# Side-chain replacements in an antibody Fv against a SPASM domain protein

The starting design is an antibody Fv modelled against a largely helical patch on a 4Fe4S-binding SPASM domain-containing protein from Sulfolobaceae. Its poses, like every binding outcome here, come from computation rather than experiment.

Target: MDTDILYSRIPIPTNWGEVGLVIAPNGDIYPGSEATSIPLSKLGNIKNDSLVEIWFSNPLLNKIRSLSFLREPCKSCEVKKLCRGGFRFNAYITKNDLFAPDPSCQLVKDYIGKS

Starting Fv: VH: EVQLVESGGGLVQPGGSLRLSCAASGFTSDSGFMHWVRQAPGKGLEWVSAINLNGGFTYYADSVKGRFTISRDNSKNTLYLQMNSLRAEDTAVYYCARGGDDDGDYPFVIAVWGQGTLVTVSS VL: DIQMTQSPSSLSASVGDRVTITCQASQDIIDFLNWYQQKPGKAPKLLIYDAYELHTGVPSRFSGSGSGTDFTFTISSLQPEDIATYYCQQGFNLPLTFGQGTKVEIK

Folding the sequences together gives this model.
Amino acid sequence: MDTDILYSRIPIPTNWGEVGLVIAPNGDIYPGSEATSIPLSKLGNIKNDSLVEIWFSNPLLNKIRSLSFLREPCKSCEVKKLCRGGFRFNAYITKNDLFAPDPSCQLVKDYIGKS
Amino acid sequence: EVQLVESGGGLVQPGGSLRLSCAASGFTSDSGFMHWVRQAPGKGLEWVSAINLNGGFTYYADSVKGRFTISRDNSKNTLYLQMNSLRAEDTAVYYCARGGDDDGDYPFVIAVWGQGTLVTVSS
Amino acid sequence: DIQMTQSPSSLSASVGDRVTITCQASQDIIDFLNWYQQKPGKAPKLLIYDAYELHTGVPSRFSGSGSGTDFTFTISSLQPEDIATYYCQQGFNLPLTFGQGTKVEIK
Repeated sequence: MDTDILYSRIPIPTNWGEVGLVIAPNGDIYPGSEATSIPLSKLGNIKNDSLVEIWFSNPLLNKIRSLSFLREPCKSCEVKKLCRGGFRFNAYITKNDLFAPDPSCQLVKDYIGKS
Repeated sequence: EVQLVESGGGLVQPGGSLRLSCAASGFTSDSGFMHWVRQAPGKGLEWVSAINLNGGFTYYADSVKGRFTISRDNSKNTLYLQMNSLRAEDTAVYYCARGGDDDGDYPFVIAVWGQGTLVTVSS
Repeated sequence: DIQMTQSPSSLSASVGDRVTITCQASQDIIDFLNWYQQKPGKAPKLLIYDAYELHTGVPSRFSGSGSGTDFTFTISSLQPEDIATYYCQQGFNLPLTFGQGTKVEIK
């Protein structure tokens, strides 16, 4: 599969647990800059928590990183390790569900349309 | 297979000290958490303390902070709980427990428990 | 700290009955909710993790559901060996916290 074609056909991959943490002005720690608008994604606060401990031990980061949160059709998707379930913000804002499939994915749309 | 065996429980007077040990075997990973969880006679489960196997950071319930110290001896694959300034309300069966799978995922899911060791704090 | 409230505190049912236990968290814990079985004189045993996931070797008559603050544990057909106390536990934040337990007995 041509990688250029592959990337144009999948949603923006999640980078939570892969690239870094974001510290908000009040010290709250988030998995990404877009996650600061998702209170449920708050990982801790710099005043009380170690960034190293959060990175390696936080249950949300571990669940995202391991892909154990994936549901069908993503759970069986051949590109799940590249896509990683798509963009978590899209899942949250459109489905009110942090672990939902990314609704911008055509495979997800097709799967939901069949039920 | 991971196995956990506690020892060191017994009868101690209020204000006394006791050190619990947990011998661990079958571990293939340096990641995850070890926990102490206690259960007073006829009561429910209460989390007491944890240590992250990667990095050695320690955590305590408010009820035991300043009195209990969790530690680990990697050369002996042994977890310890040093209990000082013991009180009657510390009377419980103490369980050693492992959080996390071989990859360190699910650190706060406790899949492996020891048999427990009884600590009685009484005059 | 996240408080876990479990209901009922005890129940009696007949063999073959459907048994349901509920657990409520004092704040949203997503799906980081685990269920344990403890038989008298024994250590707890993990049954279900992350609200729905059956632990290896656990019979399929056990199941879990829920998310957010309200969680349910079900035994679809109660067996004599299921006499135990059942605990929910949140795995969202330290300190880890447990429900008060539900004692299940056979009528």

Numbering is sequential along each chain. Heavy-chain F33, N52, F57 and Y59 cover the target around E53 and S57, while heavy-chain Y106 and F108 reach target S68 and P59. Light-chain D28, I30 and F32 meet target L40, P59, L60 and F99, and light-chain D31 and D50 form salt bridges with target K63.

Each mutant is built on, and compared with, the best design so far, called the reference.

## Heavy-chain F57P+Y59F+Y106L

The sequence containing F57P+Y59F+Y106L is predicted to bind far more loosely. No reliable pose emerges. The replacements remove the ring against target S50 and E53 and both tyrosines' capacity to hydrogen-bond to target E53 and S68. Proline may also distort CDR-H2.

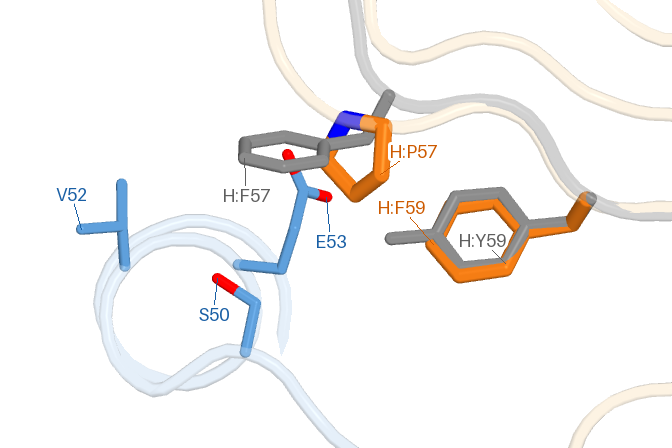
Heavy-chain Y59F+F57P overlaid on the reference pose near target S50, V52 and E53, with old side chains gray, new ones orange and target residues blue. Throughout, dashed lines are the polar contacts of just the one model drawn; a bond that most other predictions lack is treated as absent in the text.

## Heavy-chain N54Y+D105E, light-chain F32I

This form is predicted to perform on a par with the reference, which stays. Heavy-chain Y54 rests on target F56, while E105 makes no lasting contact. Light-chain I32 keeps target K63 and F99 but loses P59 and L60. The pose shifts and the light-chain D31 salt bridge opens, so gains and losses may cancel.

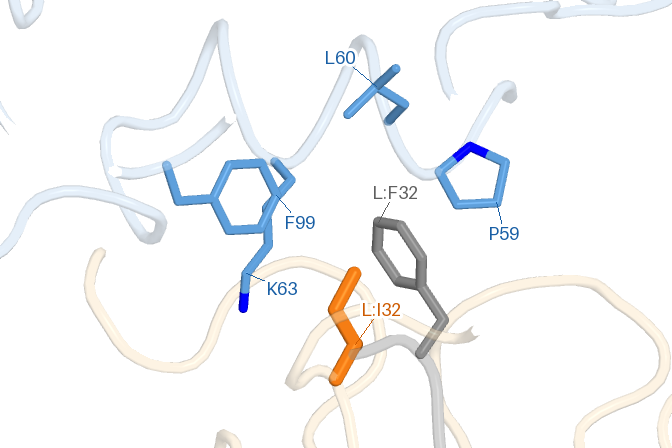
Light-chain F32I with target P59, L60, K63 and F99.

## Heavy-chain G104P+F108Q

G104P+F108Q makes for an essentially unchanged binder in the prediction and is not kept. Heavy-chain P104 has no stable contact. Q108 still lies against target P59 and adds a hydrogen bond to the target S57 backbone, which may compensate for the missing ring.

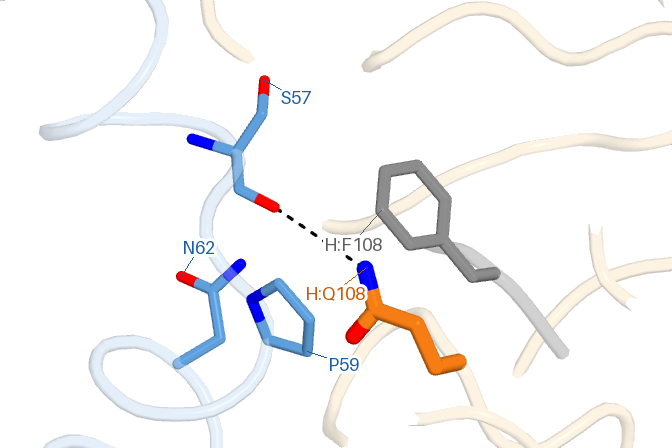
Heavy-chain F108Q with target S57, P59 and N62.

## Heavy-chain F33S+G99P+D105Y

The sequence containing F33S+G99P+D105Y is expected to bind much more loosely. It finds no dependable pose. Heavy-chain F33 covers target S57 in the reference, and serine is probably too small for that job. Proline could also strain the base of CDR-H3, leaving the effect of Y105 unreadable.

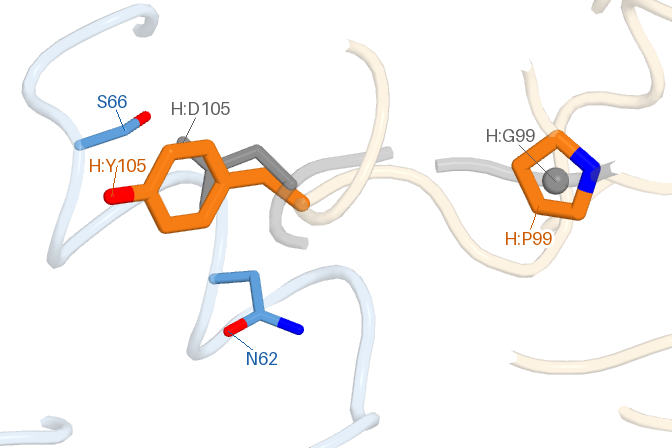
Heavy-chain D105Y+G99P with target N62 and S66.

## Heavy-chain N52M+Y106D+F108H

The N52M+Y106D+F108H form is predicted to perform worse than the reference. Its placement is uncertain. Methionine cannot reproduce the hydrogen bonds from heavy-chain N52 to target E53 and S57, and the other replacements alter the contacts with target S68 and P59. Any of these could matter.

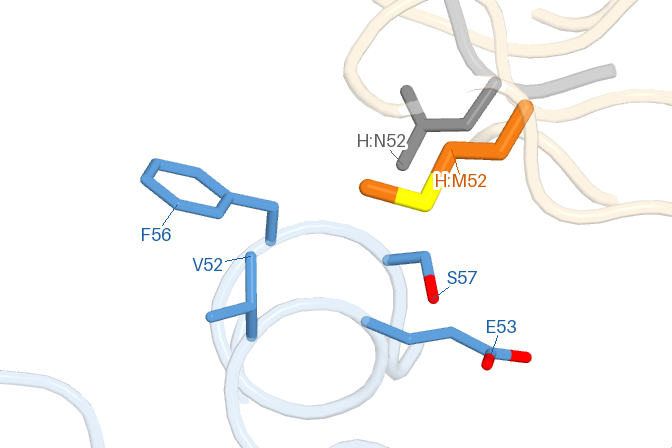
Heavy-chain N52M with target V52, E53, F56 and S57.

## Light-chain D31L+F32K

D31L+F32K makes for a far worse predicted binder. No convincing pose remains. The pair removes an acid that engages target K63 and puts a positive charge where a ring covers target P59, L60 and F99, plausibly trading attraction for repulsion.

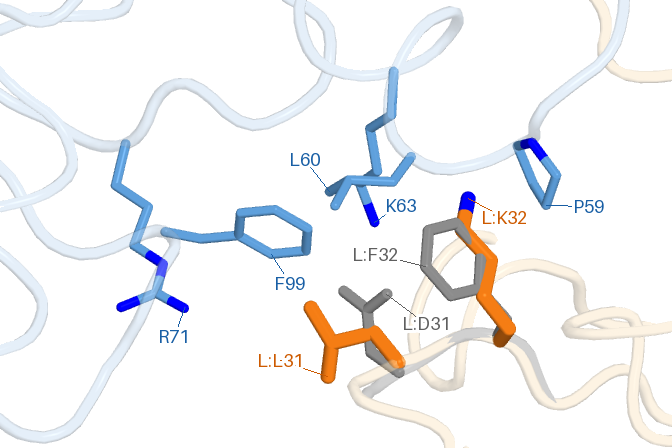
Light-chain F32K+D31L overlaid on the reference pose near target P59, L60, K63, R71 and F99.

## Heavy-chain N52F+D105Y, light-chain L94N

The sequence containing these replacements is predicted to bind more tightly, and it becomes the reference. Heavy-chain F52 exchanges two hydrogen bonds for packing against target E53, F56 and S57. Heavy-chain Y105 settles on target N62 and S66, which aspartate only grazes. Light-chain N94 makes no lasting contact. The broader coverage by two rings probably helps, though neither is tested alone.

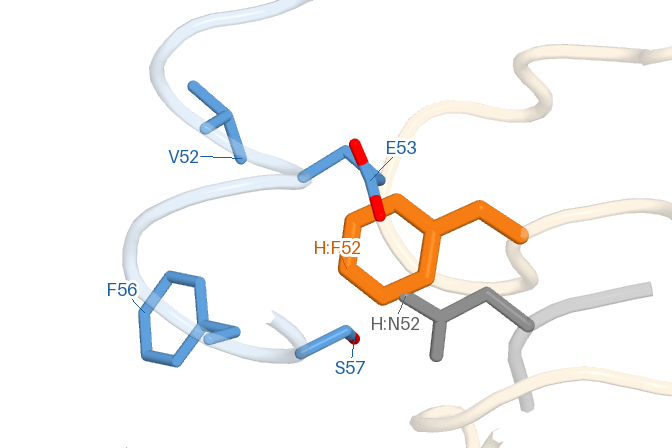
Heavy-chain N52F with target V52, E53, F56 and S57.

## Heavy-chain F33L+F57Y, light-chain I30V

This form is computed to perform far worse than the reference. The replacements look conservative, yet no trustworthy pose results. They alter the side chains touching target S57, S50, L40 and F99, so several small mismatches in shape may add up.

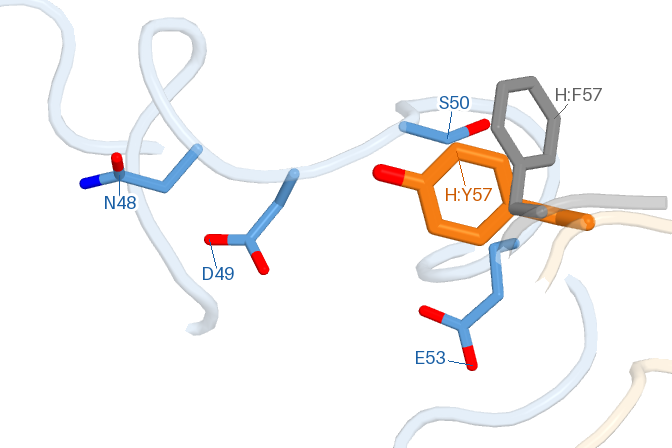
Heavy-chain F57Y with target N48, D49, S50 and E53.

## Heavy-chain G55L, light-chain P95R

G55L+P95R makes for a better predicted binder, and both carry forward. Heavy-chain L55 reaches target V52, adding a hydrophobic contact where glycine offers none. Light-chain R95 has no steady partner, but neighbouring N94 now hydrogen-bonds to target E53. Either gain could outweigh light-chain F32 losing target F99.

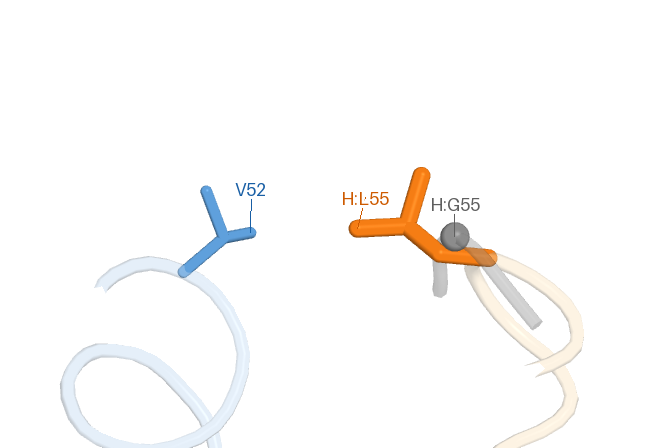
Heavy-chain G55L with target V52.

## Heavy-chain P107H, light-chain I30V+D31M

The sequence containing these replacements is predicted to bind far more loosely. Heavy-chain H107 trades packing on target S57 for a hydrogen bond to target N62. Light-chain V30 falls short of target L40, and M31 touches target K63 without pairing with its charge. The new hydrogen bond apparently cannot repay those losses.

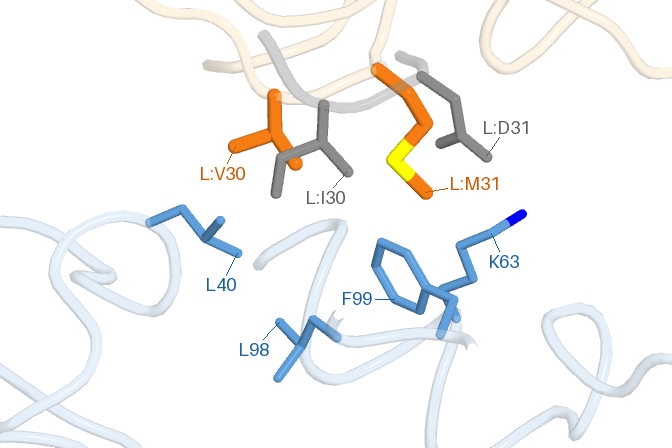
Light-chain I30V+D31M with target L40, K63, L98 and F99.

## Heavy-chain F52R+F57W+F108T

The F52R+F57W+F108T form is expected to perform worse than the reference. Heavy-chain R52 hydrogen-bonds to the target F56 backbone but gives up the ring's packing. W57 still meets target E53, T108 only brushes target P59, and Y105 leaves target N62 and S66. Thinner coverage is a likely cause.

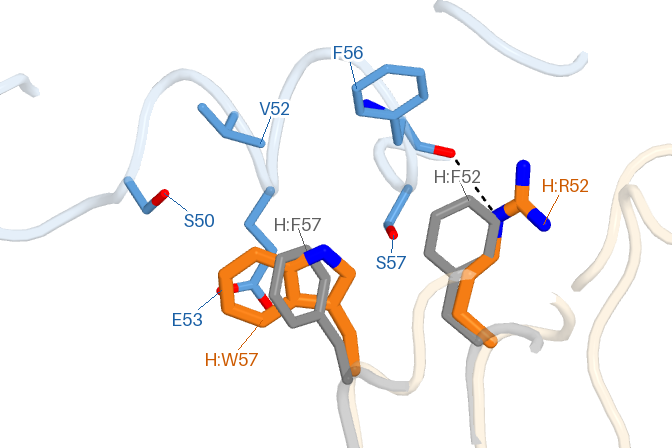
Heavy-chain F57W+F52R near target S50, V52, E53, F56 and S57, with the reference overlaid on the mutant's pose.

## Heavy-chain F108L, light-chain F32Q+N94K

Together these make for a much worse predicted binder. Heavy-chain L108 keeps target P59, and light-chain K94 forms a salt bridge with target E53. However, light-chain Q32 loses target P59 and L60 and scarcely reaches K63, and the pose shifts. Polar glutamine seems poorly suited to this hydrophobic spot.

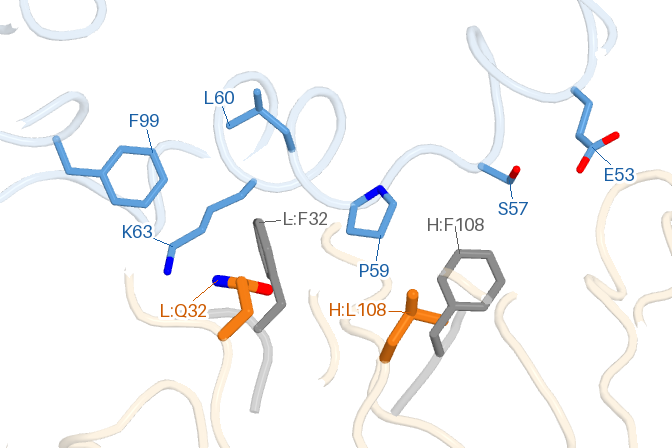
Light-chain F32Q and heavy-chain F108L with target E53, S57, P59, L60, K63 and F99.

## Heavy-chain F108R, light-chain D31V+N94M

The sequence containing these replacements is computed to bind far more loosely. It has no reliable pose. Light-chain V31 and M94 cannot supply the salt bridge to target K63 or the hydrogen bond to target E53, and heavy-chain R108 may bring an unwelcome charge to target P59.

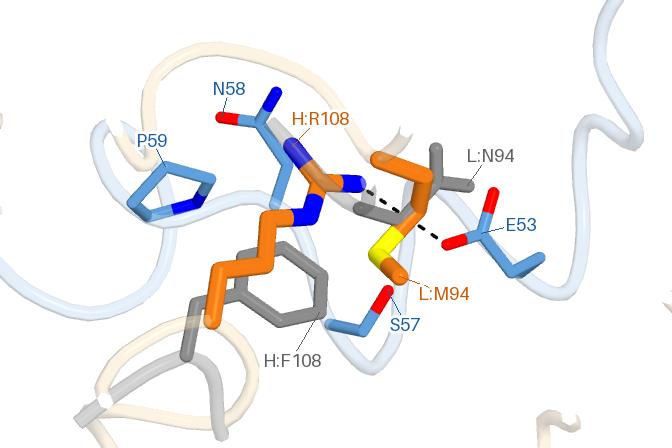
Heavy-chain F108R and light-chain N94M with target E53, S57, N58 and P59.

## Heavy-chain G104P+Y106N, light-chain E53I

This form is predicted to perform better than the reference and takes its place. Heavy-chain N106 gives up the hydrogen bond to target S68 and lies against target P59, while Y105 gains target K63. Light-chain I30 loses target L40. Neither heavy-chain P104 nor light-chain I53 holds a contact. CDR-H3 may sit more favorably, but the contacts do not settle the cause.

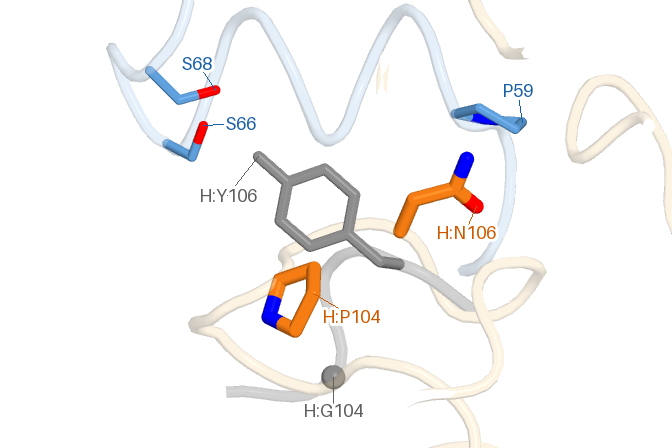
Heavy-chain Y106N+G104P with target P59, S66 and S68.

## Heavy-chain F33S+N106H+F108G

F33S+N106H+F108G makes for a worse predicted binder. Heavy-chain S33 and G108 lose target S57 and P59. The pose shifts, with H106 taking over target N62 and K63 from Y105, and light-chain N94 releases target E53. Removing two rings probably leaves the middle of the interface underfilled.

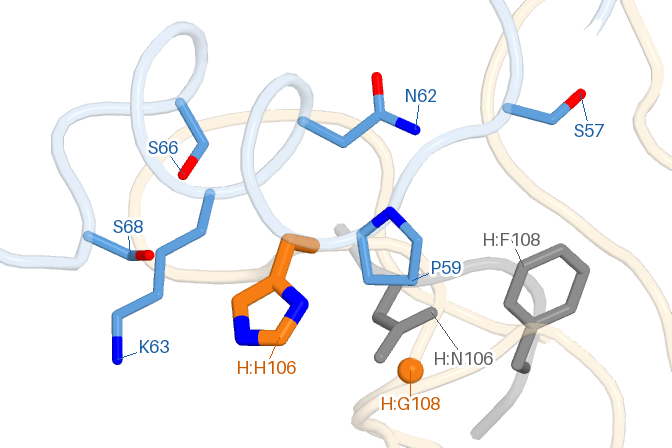
Heavy-chain N106H+F108G with target S57, P59, N62, K63, S66 and S68.

## Heavy-chain F52A+Y59R, light-chain D50N

The sequence containing these replacements is expected to bind much more loosely. Heavy-chain R59 forms salt bridges with target D49 and E53, but A52 no longer reaches target F56, and neutral light-chain N50 only skims target K63. The new charge pairs seem unable to offset the lost ring and acid.

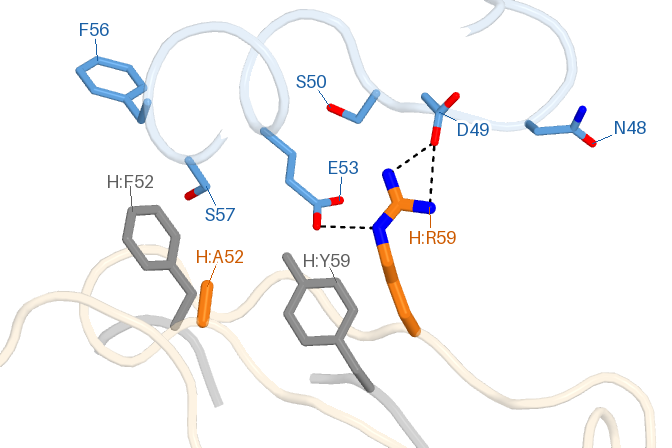
Heavy-chain Y59R+F52A with target N48, D49, S50, E53, F56 and S57.

## Heavy-chain F57N, light-chain D31N

The F57N+D31N form is predicted to perform worse than the reference. Heavy-chain N57 loses the packing on target V52 and E53, and light-chain N31 loses the salt bridge to target K63. Asparagine is close to aspartate in size, so at that position charge is the likely difference.

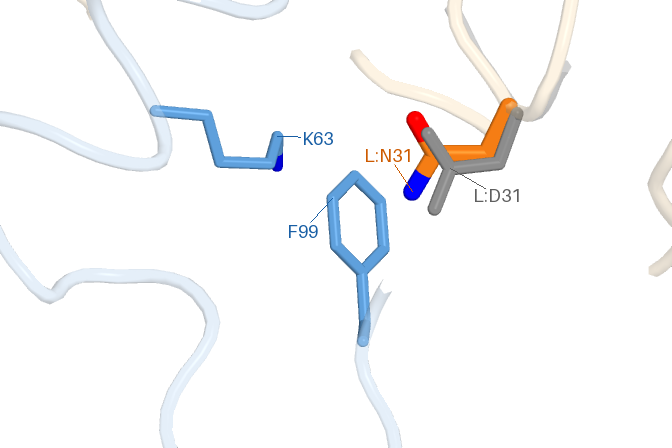
Light-chain D31N with target K63 and F99.

## What this target wants from a binder

The best design overall carries heavy-chain N52F+G55L+G104P+D105Y+Y106N and light-chain E53I+L94N+P95R. It is predicted to bind far better than the start, with moderate confidence in the modelled interface.

Final Fv: VH: EVQLVESGGGLVQPGGSLRLSCAASGFTSDSGFMHWVRQAPGKGLEWVSAIFLNLGFTYYADSVKGRFTISRDNSKNTLYLQMNSLRAEDTAVYYCARGGDDDPYNPFVIAVWGQGTLVTVSS VL: DIQMTQSPSSLSASVGDRVTITCQASQDIIDFLNWYQQKPGKAPKLLIYDAYILHTGVPSRFSGSGSGTDFTFTISSLQPEDIATYYCQQGFNNRLTFGQGTKVEIK

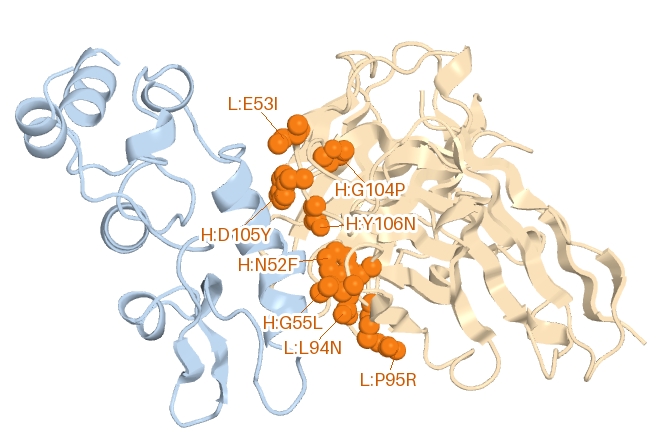
The final complex, with the target pale blue, the binder pale orange and side chains that differ from the start as orange spheres.

Because replacements come in groups, the preferences at single positions are inferences. The predictions favor large nonpolar side chains over target V52 to P59: heavy-chain F52 and L55 on F56, F57 on V52 and E53, and F33 on S57. Heavy-chain Y59 and light-chain N94 suit target E53, and heavy-chain Y105 spans target N62, K63, S66 and S68.

Target P59 is covered by heavy-chain N106 and F108 and by light-chain F32, which also meets target L60. Light-chain I30 covers target F99. Glutamine at heavy-chain 108 and isoleucine at light-chain 32 each appear tolerable in the combination tried.

The predictions also favor acids at light-chain 31 and 50, flanking target K63, since every mutant replacing either fares worse. They argue against shrinking heavy-chain F33 or F52, putting polar or charged residues at light-chain 32, and sacrificing established packing for a new salt bridge to target E53.